Stepwise mutation of a nanobody against a DUF1508 domain-containing protein

Target, a DUF1508 domain-containing protein from Alphaproteobacteria: MDPSHGKRRVLHSLESAERDRCVDIFMRPDGSFGFEAYRKDGEDGRGWYAIGGFEGVRYTSRLEAVAAARANVGWVDWDRHREELQNS

Starting nanobody binder, numbered sequentially along the chain: QVQLQESGGGLVQAGGSLRLSCAASGRTSSIYAMGWFRQAPGKEREFVATIFTFLDETYYTDSVKGRFTISRDNAKNTVYLQMNSLKPDDTAVYYCAAAVNLLGTVSGPKIYNYWGQGTQVTVSS

Here is the predicted structure of the unmutated complex.
């Protein structure tokens, strides 16, 4: 999450098998939902950089954002997370 | 490519029921949502209902909530629209639609990449 916004709440963070990428499903202060893909910066160790360009799309529910993330992020084992995603 | 084939349309009296089916074929593993739109003469195509293929979450336009139910049979790559308590205002051509990437509003037609030929539903008073 961008610290300058400060108010976005990450609901799920799912890593690639290599643990060098993740996708976040989040809720904005206005109640809309979104997702974004990130890659870890291994060179300076400062954290995650956005790589997907998805965060501009607004969804009306958490599960809609999850469905969209799954449709666009193929490097997450989505079936392993089914129970977590369904019950949150 | 994905092909969509609707069936189940017809003529029914107000208060009656119909069940529409949409069978998907081709590269169906690329589909992440399937849904229904309808278009009455002289009107824009309007969203009716959508179901997602991962967690089976459903969305409906307000005018059909409580009367229409969308469901899915994963084994057959088929979605259904059960339409109960039909009204003359439900008269339209009903189109099945499928979406690949879901990068936009589910009620908007632009996110749907594949469309069926349509099936006519006529509700007489």
């Amino acid at each position: 999450m961008d610290p300058s916004h400060g108010k976005r709440r990450v609901l799920h963070s799912l890593e690639s098998a290599e643990r060098d990428r993740c996708v976040d499903i989040f809720m904005r202060p206005d109640g809309s939902f979104g997702f974004e893909a990130y890659r870890k910066d291994g060179e300076d160790g400062r954290g995650w950089y956005a790589i997907g360009g998805f965060e501009g799309v607004r969804y009306t529910s958490r599960l809609e954002a999850v469905a969209a993330a799954r449709a666009n992020v193929g490097w997450v084992d989505w079936d392993r997370h089914r129970e977590e995603l369904q019950n949150s | 490519q994905v092909q969509l084939q609707e069936s189940g349309g017809g003529l029914v009296q107000a208060g009656g029921s119909l069940r529409l089916s949409c069978a998907a074929s081709g590269r169906t593993s690329s589909i992440y949502a399937m849904g229904w739109f309808r278009q009455a003469p002289g009107k824009e195509r309007e969203f009716v209902a959508t179901i997602f293929t991962f967690l089976d979450e459903t969305y409906y336009t307000d005018s059909v909530k409580g009367r229409f139910t969308i469901s899915r049979d994963n084994a057959k790559n088929t979605v259904y629209l059960q339409m109960n308590s039909l009204k003359p205002d439900d008269t339209a051509v009903y189109y099945c639609a499928a979406a690949v990437n879901l990068l936009g509003t589910v009620s908007g037609p632009k996110i749907y990449n594949y469309w069926g030929q349509g099936t006519q539903v006529t509700v007489s008073s």

All complexes described here are computed models, and the binding outcomes drawn from them are predictions rather than measurements.

1. The predicted affinity conferred by F52L+L55F exceeds that of the starting design. In the binder's CDR2, Phe52 rests against target Glu64 and Ala67, whereas the smaller Leu52 only grazes them and Leu63. Phe55 keeps the contacts of Leu55 with target Leu85 and Gln86 and also reaches Leu63 and Arg82. Elsewhere, binder Thr105 gains a hydrogen bond to target Glu64, and binder Phe54 leaves target Leu85. The new ring may cover this helical surface more fully, but neither mutation can be credited alone. Both are carried forward.

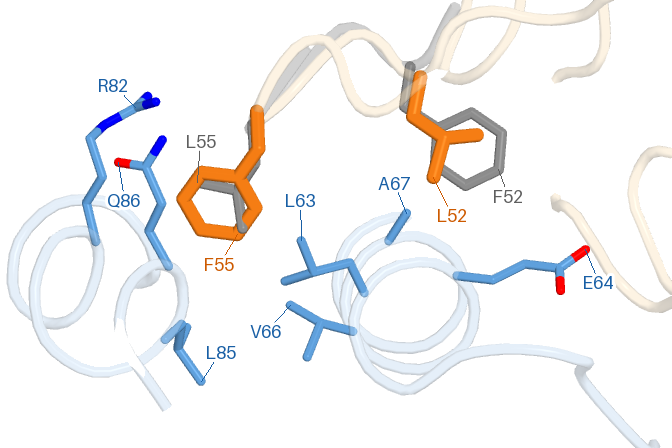
F52L+L55F beside target Leu63, Glu64, Ala67, Arg82, Leu85 and Gln86, with old side chains in gray, new ones in orange and target residues in blue. Each close-up shows one of several predicted models, with close polar atoms joined by dashes; only those that persist from model to model count as bonds in the text.

2. L52I is predicted to make a worse binder than the best design so far. Isoleucine sits more closely against target Glu64 and Ala67 than leucine does, and binder Phe55 adds contact with target Val66 and a backbone hydrogen bond to Gln86. These gains do not explain the decline. Leu52 stays.

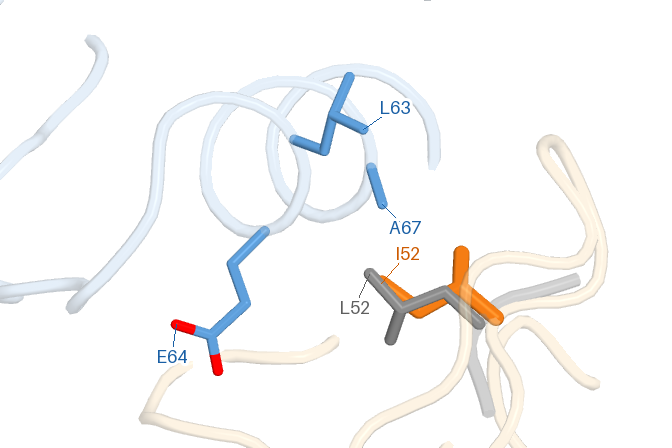
L52I with target Leu63, Glu64 and Ala67.

3. Once G108D is in the sequence, affinity is expected to be about unchanged. Neither glycine nor aspartate at this CDR3 position makes lasting contact with the target, so the added charge presumably has little to act on. The mutation is not kept.

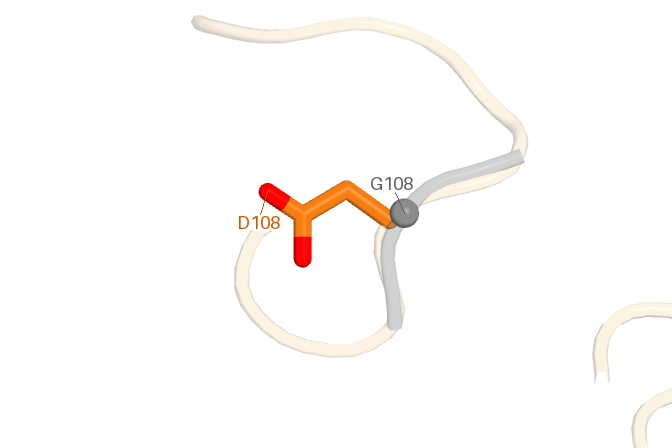
G108D, with no target residue near enough to be drawn.

4. For the K110S variant, the modeled interface binds much as that of the best design so far does. A long, positive CDR3 side chain becomes a short, neutral one, but neither engages the target consistently. Lys110 is retained.

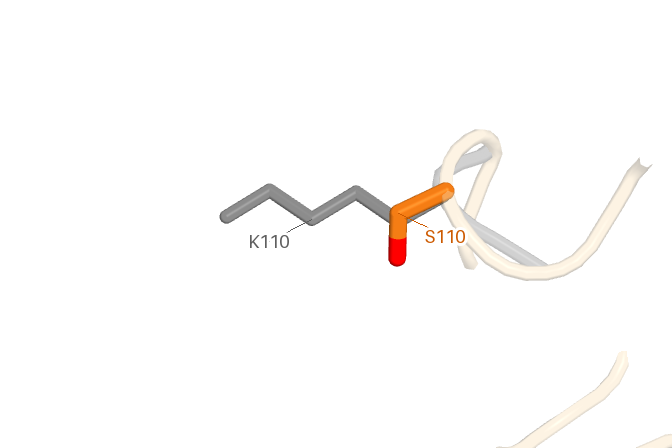
K110S, with no target residue within drawing range.

5. The F55S variant is predicted to associate with the target far less readily than the best design so far. Binder Phe55 lies against target Leu63, Arg82, Leu85 and Gln86, whereas the serine variant cannot be placed reliably on the target. A small polar side chain probably cannot replace the ring's nonpolar contact with the leucines. Phe55 stays.

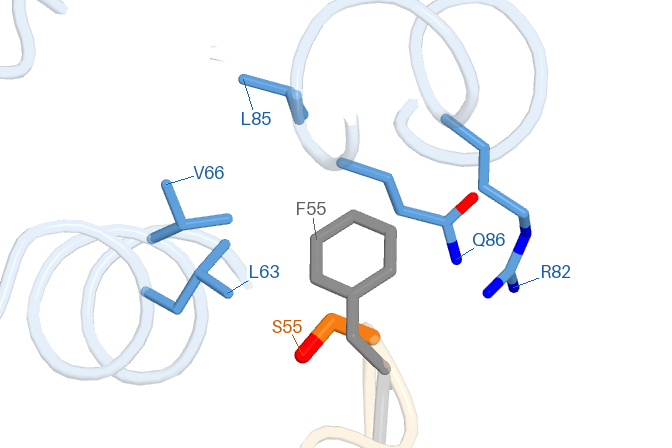
F55S with target Leu63, Val66, Arg82, Leu85 and Gln86.

6. The computed affinity conferred by L102I exceeds that of the best design so far. Either residue at this CDR3 position forms a backbone hydrogen bond to target Tyr59 and covers Ala67 and Ala68. Binder Thr53 gains a hydrogen bond to target Arg70, while binder Leu103 loses contact with target Asn72. Isoleucine branches nearer the backbone and may fit the small alanines better, although its unchanged partners leave the cause open. L102I is carried forward.

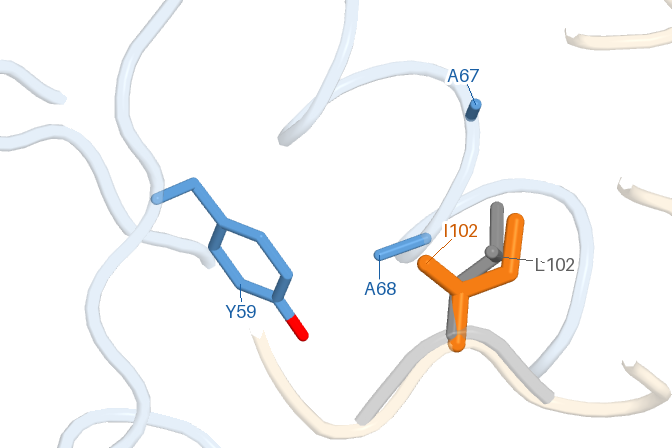
L102I with target Tyr59, Ala67 and Ala68.

7. N101T is expected to give a much worse binder. Asn101 in CDR3 makes a backbone hydrogen bond to target Asn72, which threonine only brushes, and the bond from binder Thr53 to target Arg70 also disappears. The shorter, branched side chain may disturb the local loop shape; even a backbone bond can depend on the side chain.

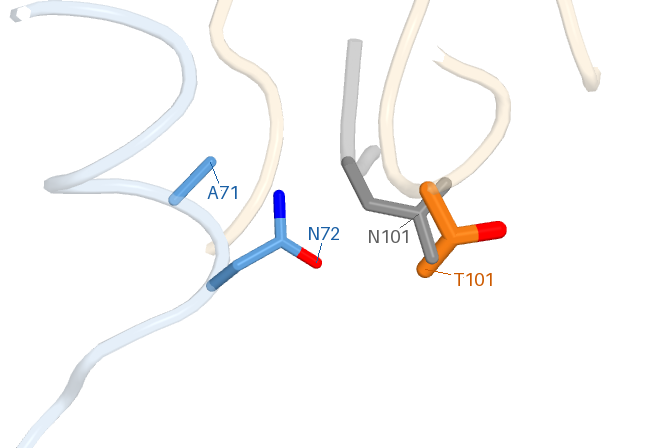
N101T with target Ala71 and Asn72.

8. Once L52I+G104S is in the sequence, predicted affinity is far lower. Beforehand, binder Leu52 contacts target Ala67, and Gly104 in CDR3 skims target Val57 and Tyr59. The variant has no dependable bound arrangement from which to read new contacts. L52I alone is unfavorable in step 2, but this step cannot divide the loss between the mutations. Neither is kept.

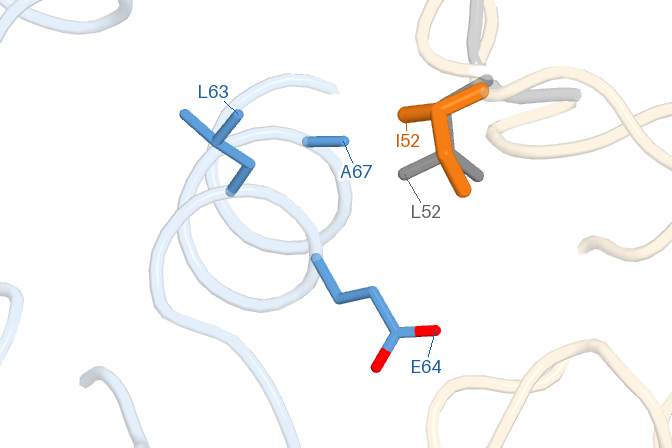
The L52I mutation of this pair, with target Leu63, Glu64 and Ala67.

9. For the G104S variant, the modeled interface binds far worse than that of the best design so far. The binder shifts, and Ser104 grazes target Gly53 instead of Val57 and Tyr59. Binder Tyr32 trades target Arg70 for Ala67 and Ala68, and binder Leu52 gains target Leu63. Binder Thr53 loses its bond to target Arg70, and binder Phe55 leaves target Arg82. Serine alone thus causes a large predicted loss, suggesting that the position needs glycine's small size or backbone freedom.

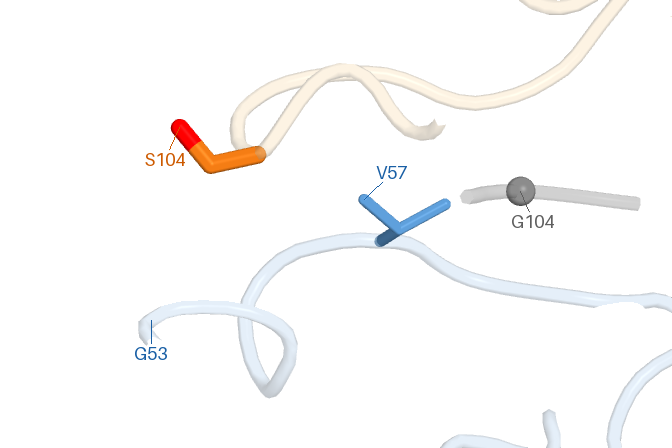
G104S with target Gly53 and Val57, the previous binder superimposed on the new pose.

10. The T53W+Y59T variant is predicted to associate far less readily than the best design so far. In CDR2, Thr53 hydrogen bonds to target Arg70, while binder Tyr59 bonds to target Ser61 and the backbone of Glu64, against which it also rests. Neither replacement holds a stable contact. The binder moves, its Tyr32 exchanging target Arg70 and Ala71 for target Tyr59, Ala67 and Ala68, and its Leu52 leaving Ala67. Loss of polar anchoring is a plausible cause, but neither mutation is isolated.

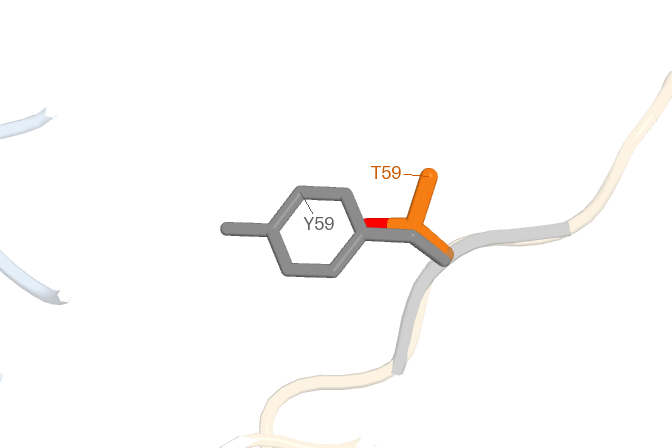
The Y59T mutation of this pair, with the previous binder superimposed on the new pose and no target residue near enough to be drawn.

11. The predicted affinity conferred by I102F trails that of the best design so far by a wide margin. Phenylalanine keeps the backbone bond to target Tyr59 and the contacts with Ala67 and Ala68, and extends to Ala71; binder Phe55 also gains target Val66. However, binder Asn101 loses its backbone bond to target Asn72, and binder Thr53 its bond to target Arg70. The ring may be too bulky for a site that accommodates leucine and isoleucine. Ile102 stays.

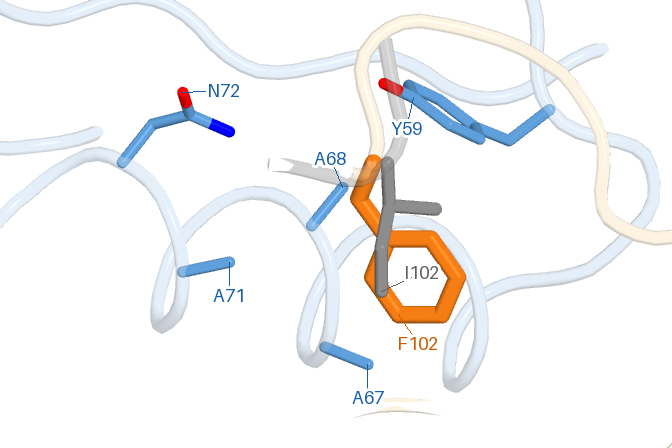
I102F with target Tyr59, Ala67, Ala68, Ala71 and Asn72.

12. Y32N is predicted to make a better binder. Tyr32 in CDR1 leans on target Arg70 and Ala71; asparagine keeps the Ala71 contact and hydrogen bonds to Arg70, which binder Thr53 releases. Binder Leu52 gains target Leu63, and binder Phe55 gives up target Arg82 for Val66 and a backbone bond to Gln86. A compact amide may suit the arginine's hydrogen bond donors and let CDR2 settle more favorably. Y32N is carried forward.

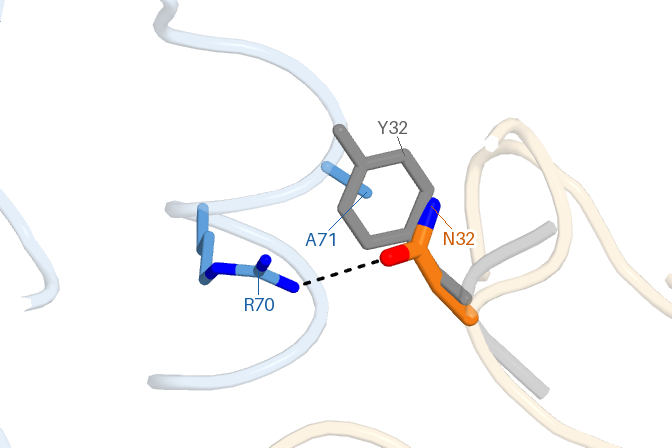
Y32N with target Arg70 and Ala71.

13. Once G108D is in the sequence, now alongside Asn32 and Ile102, computed affinity is essentially unchanged. As in step 3, neither residue at binder position 108 has a steady partner on the target. A hydrogen bond appears between binder Thr105 and target Thr60 without evident benefit, and Gly108 is retained.

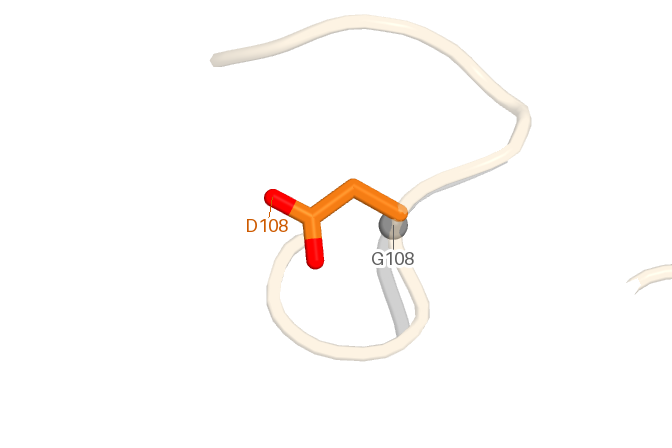
G108D, with no target residue close enough to show.

14. For the G104F variant, the modeled interface binds far worse. Despite its size, phenylalanine makes only glancing contact with target Val57 and Tyr59, as glycine does, and with Glu64. Binder Asn101 loses a hydrogen bond to target Asn72. Since both a small polar residue and a large nonpolar one fare badly, CDR3 may depend on a backbone conformation that favors glycine.

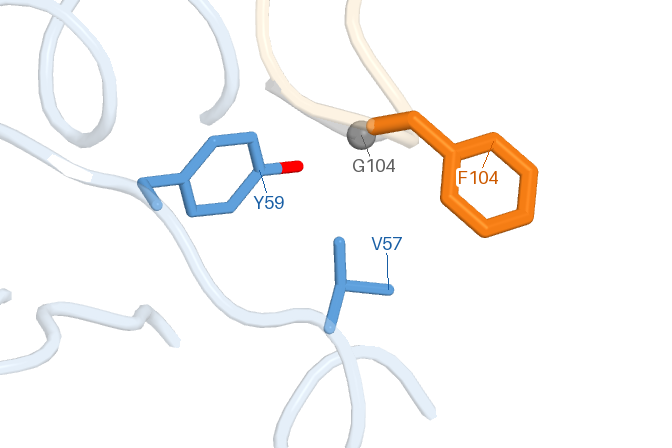
G104F with target Val57 and Tyr59.

15. The F54P variant is expected to associate much less readily than the best design so far. Binder Phe54 in CDR2 nestles against target Arg70, Trp78 and Arg82, with a backbone hydrogen bond to Arg82. Proline still touches the arginines but has neither that bond nor the Trp78 contact. Binder Leu52 exchanges target Leu63 for Glu64, and binder Phe55 regains target Arg82 but loses its bond to Gln86. Proline lacks both an aromatic ring and a backbone NH, and either absence could matter.

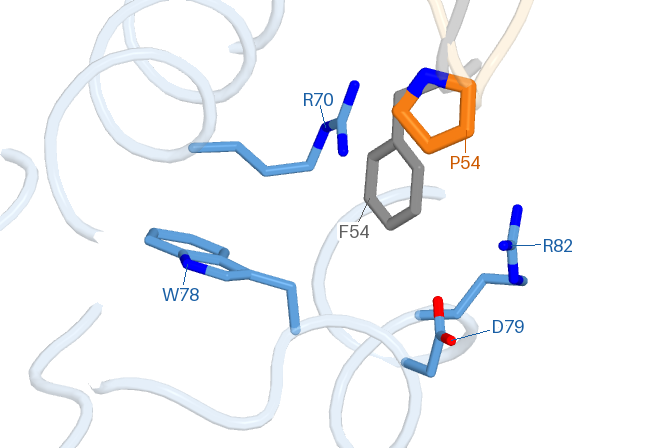
F54P with target Arg70, Trp78, Asp79 and Arg82.

16. The computed affinity conferred by G104N+T105Y falls far below that of the best design so far. Asn104 adds target Arg58 and Glu64 to glycine's faint contacts. Tyr105 lies along target loop residues Arg58, Tyr59 and Thr60 but gives up threonine's hydrogen bond to Glu64. Binder Asn101 gains a bond to the backbone of target Ala71 while losing its backbone bond to Asn72, and binder Leu52 leaves target Leu63. Replacing glycine could suffice for the loss, so the effect of tyrosine is unresolved.

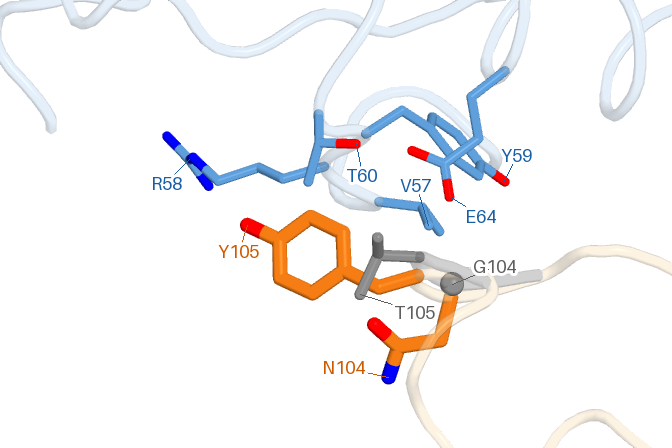
G104N+T105Y with target Val57, Arg58, Tyr59, Thr60 and Glu64.

17. L103K+G104W is predicted to give a far worse binder. Before the change, Leu103 in CDR3 sits against the target's own Phe54, and binder Gly104 lies lightly beside target Val57 and Tyr59. Afterward, the binder's placement is too uncertain to assign contacts. Lysine brings charge to a nonpolar contact and tryptophan adds great bulk in place of glycine; either could be responsible.

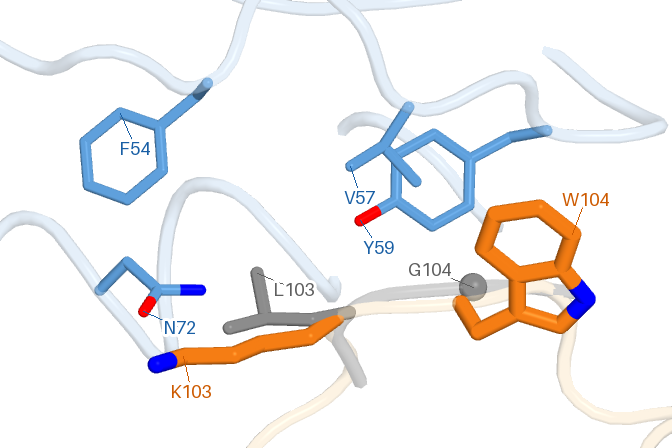
L103K+G104W with target Phe54, Val57, Tyr59 and Asn72.

18. Once V100I is in the sequence, affinity is expected to stay about the same. Both valine and isoleucine at this CDR3 position just reach target Ala71, so the extra carbon appears to add little at the interface. Val100 is retained.

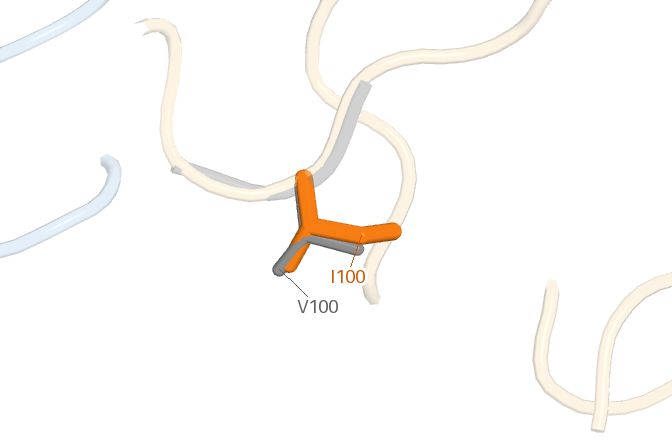
V100I, with no target residue near enough to be drawn.

19. For the G104N+T105D variant, the modeled interface binds far worse than that of the best design so far. Asn104 brushes target Glu64 as well as Val57 and Tyr59, and Asp105 places a negative charge near the negative Glu64, where threonine makes a hydrogen bond. Binder Asn101 loses its bonds to target Asn72, and binder Phe55 its backbone bond to target Gln86. Repulsion probably contributes, but cannot be separated from the loss of glycine. Neither mutation is kept.

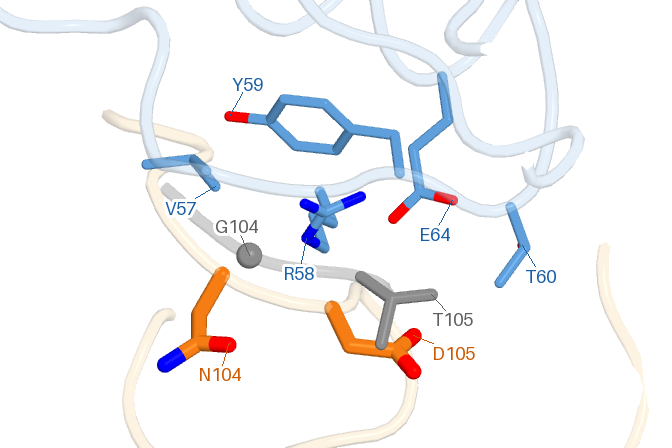
G104N+T105D with target Val57, Arg58, Tyr59, Thr60 and Glu64.

The best design overall carries Y32N+F52L+L55F+L102I, from steps 1, 6 and 12. It is predicted to bind far better than the starting nanobody, and its interface is modeled with confidence.

Final sequence: QVQLQESGGGLVQAGGSLRLSCAASGRTSSINAMGWFRQAPGKEREFVATILTFFDETYYTDSVKGRFTISRDNAKNTVYLQMNSLKPDDTAVYYCAAAVNILGTVSGPKIYNYWGQGTQVTVSS

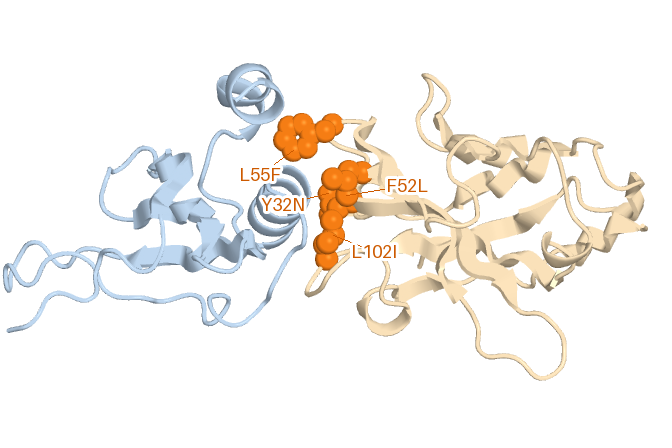
The whole final complex, with the target in pale blue, the binder in pale orange and the side chains of Y32N+F52L+L55F+L102I as orange spheres.

Against this target, the predictions favor a binder that covers the helical surface with nonpolar side chains of suitable size and surrounds them with hydrogen bonds. In CDR2, they favor aromatic rings at positions 54 and 55, the first against target Arg70, Trp78 and Arg82, the second against target Leu63, Val66, Leu85 and Gln86. Leucine is preferred to isoleucine at binder position 52. Binder Tyr59 supplies hydrogen bonds to target Ser61 and Glu64, though it is never varied alone. In CDR1, asparagine at position 32 is preferred to tyrosine opposite target Arg70.

In CDR3, the predictions favor Asn101 bonded to target Asn72, aliphatic Ile102 over target Ala67 and Ala68, and glycine at position 104. Nonpolar Leu103 against target Phe54 and neutral, polar Thr105 beside target Glu64 also appear suitable, although both are changed only together with Gly104. The mutations tried at binder positions 100, 108 and 110 make little difference.

The predictions disfavor proline at binder position 54, serine at 55, threonine at 101, phenylalanine at 102, the T53W+Y59T pair, every tested variant lacking Gly104, and probably negative charge beside target Glu64. Added contact alone is a poor guide, since L52I and I102F both make new contacts yet lower the predicted affinity.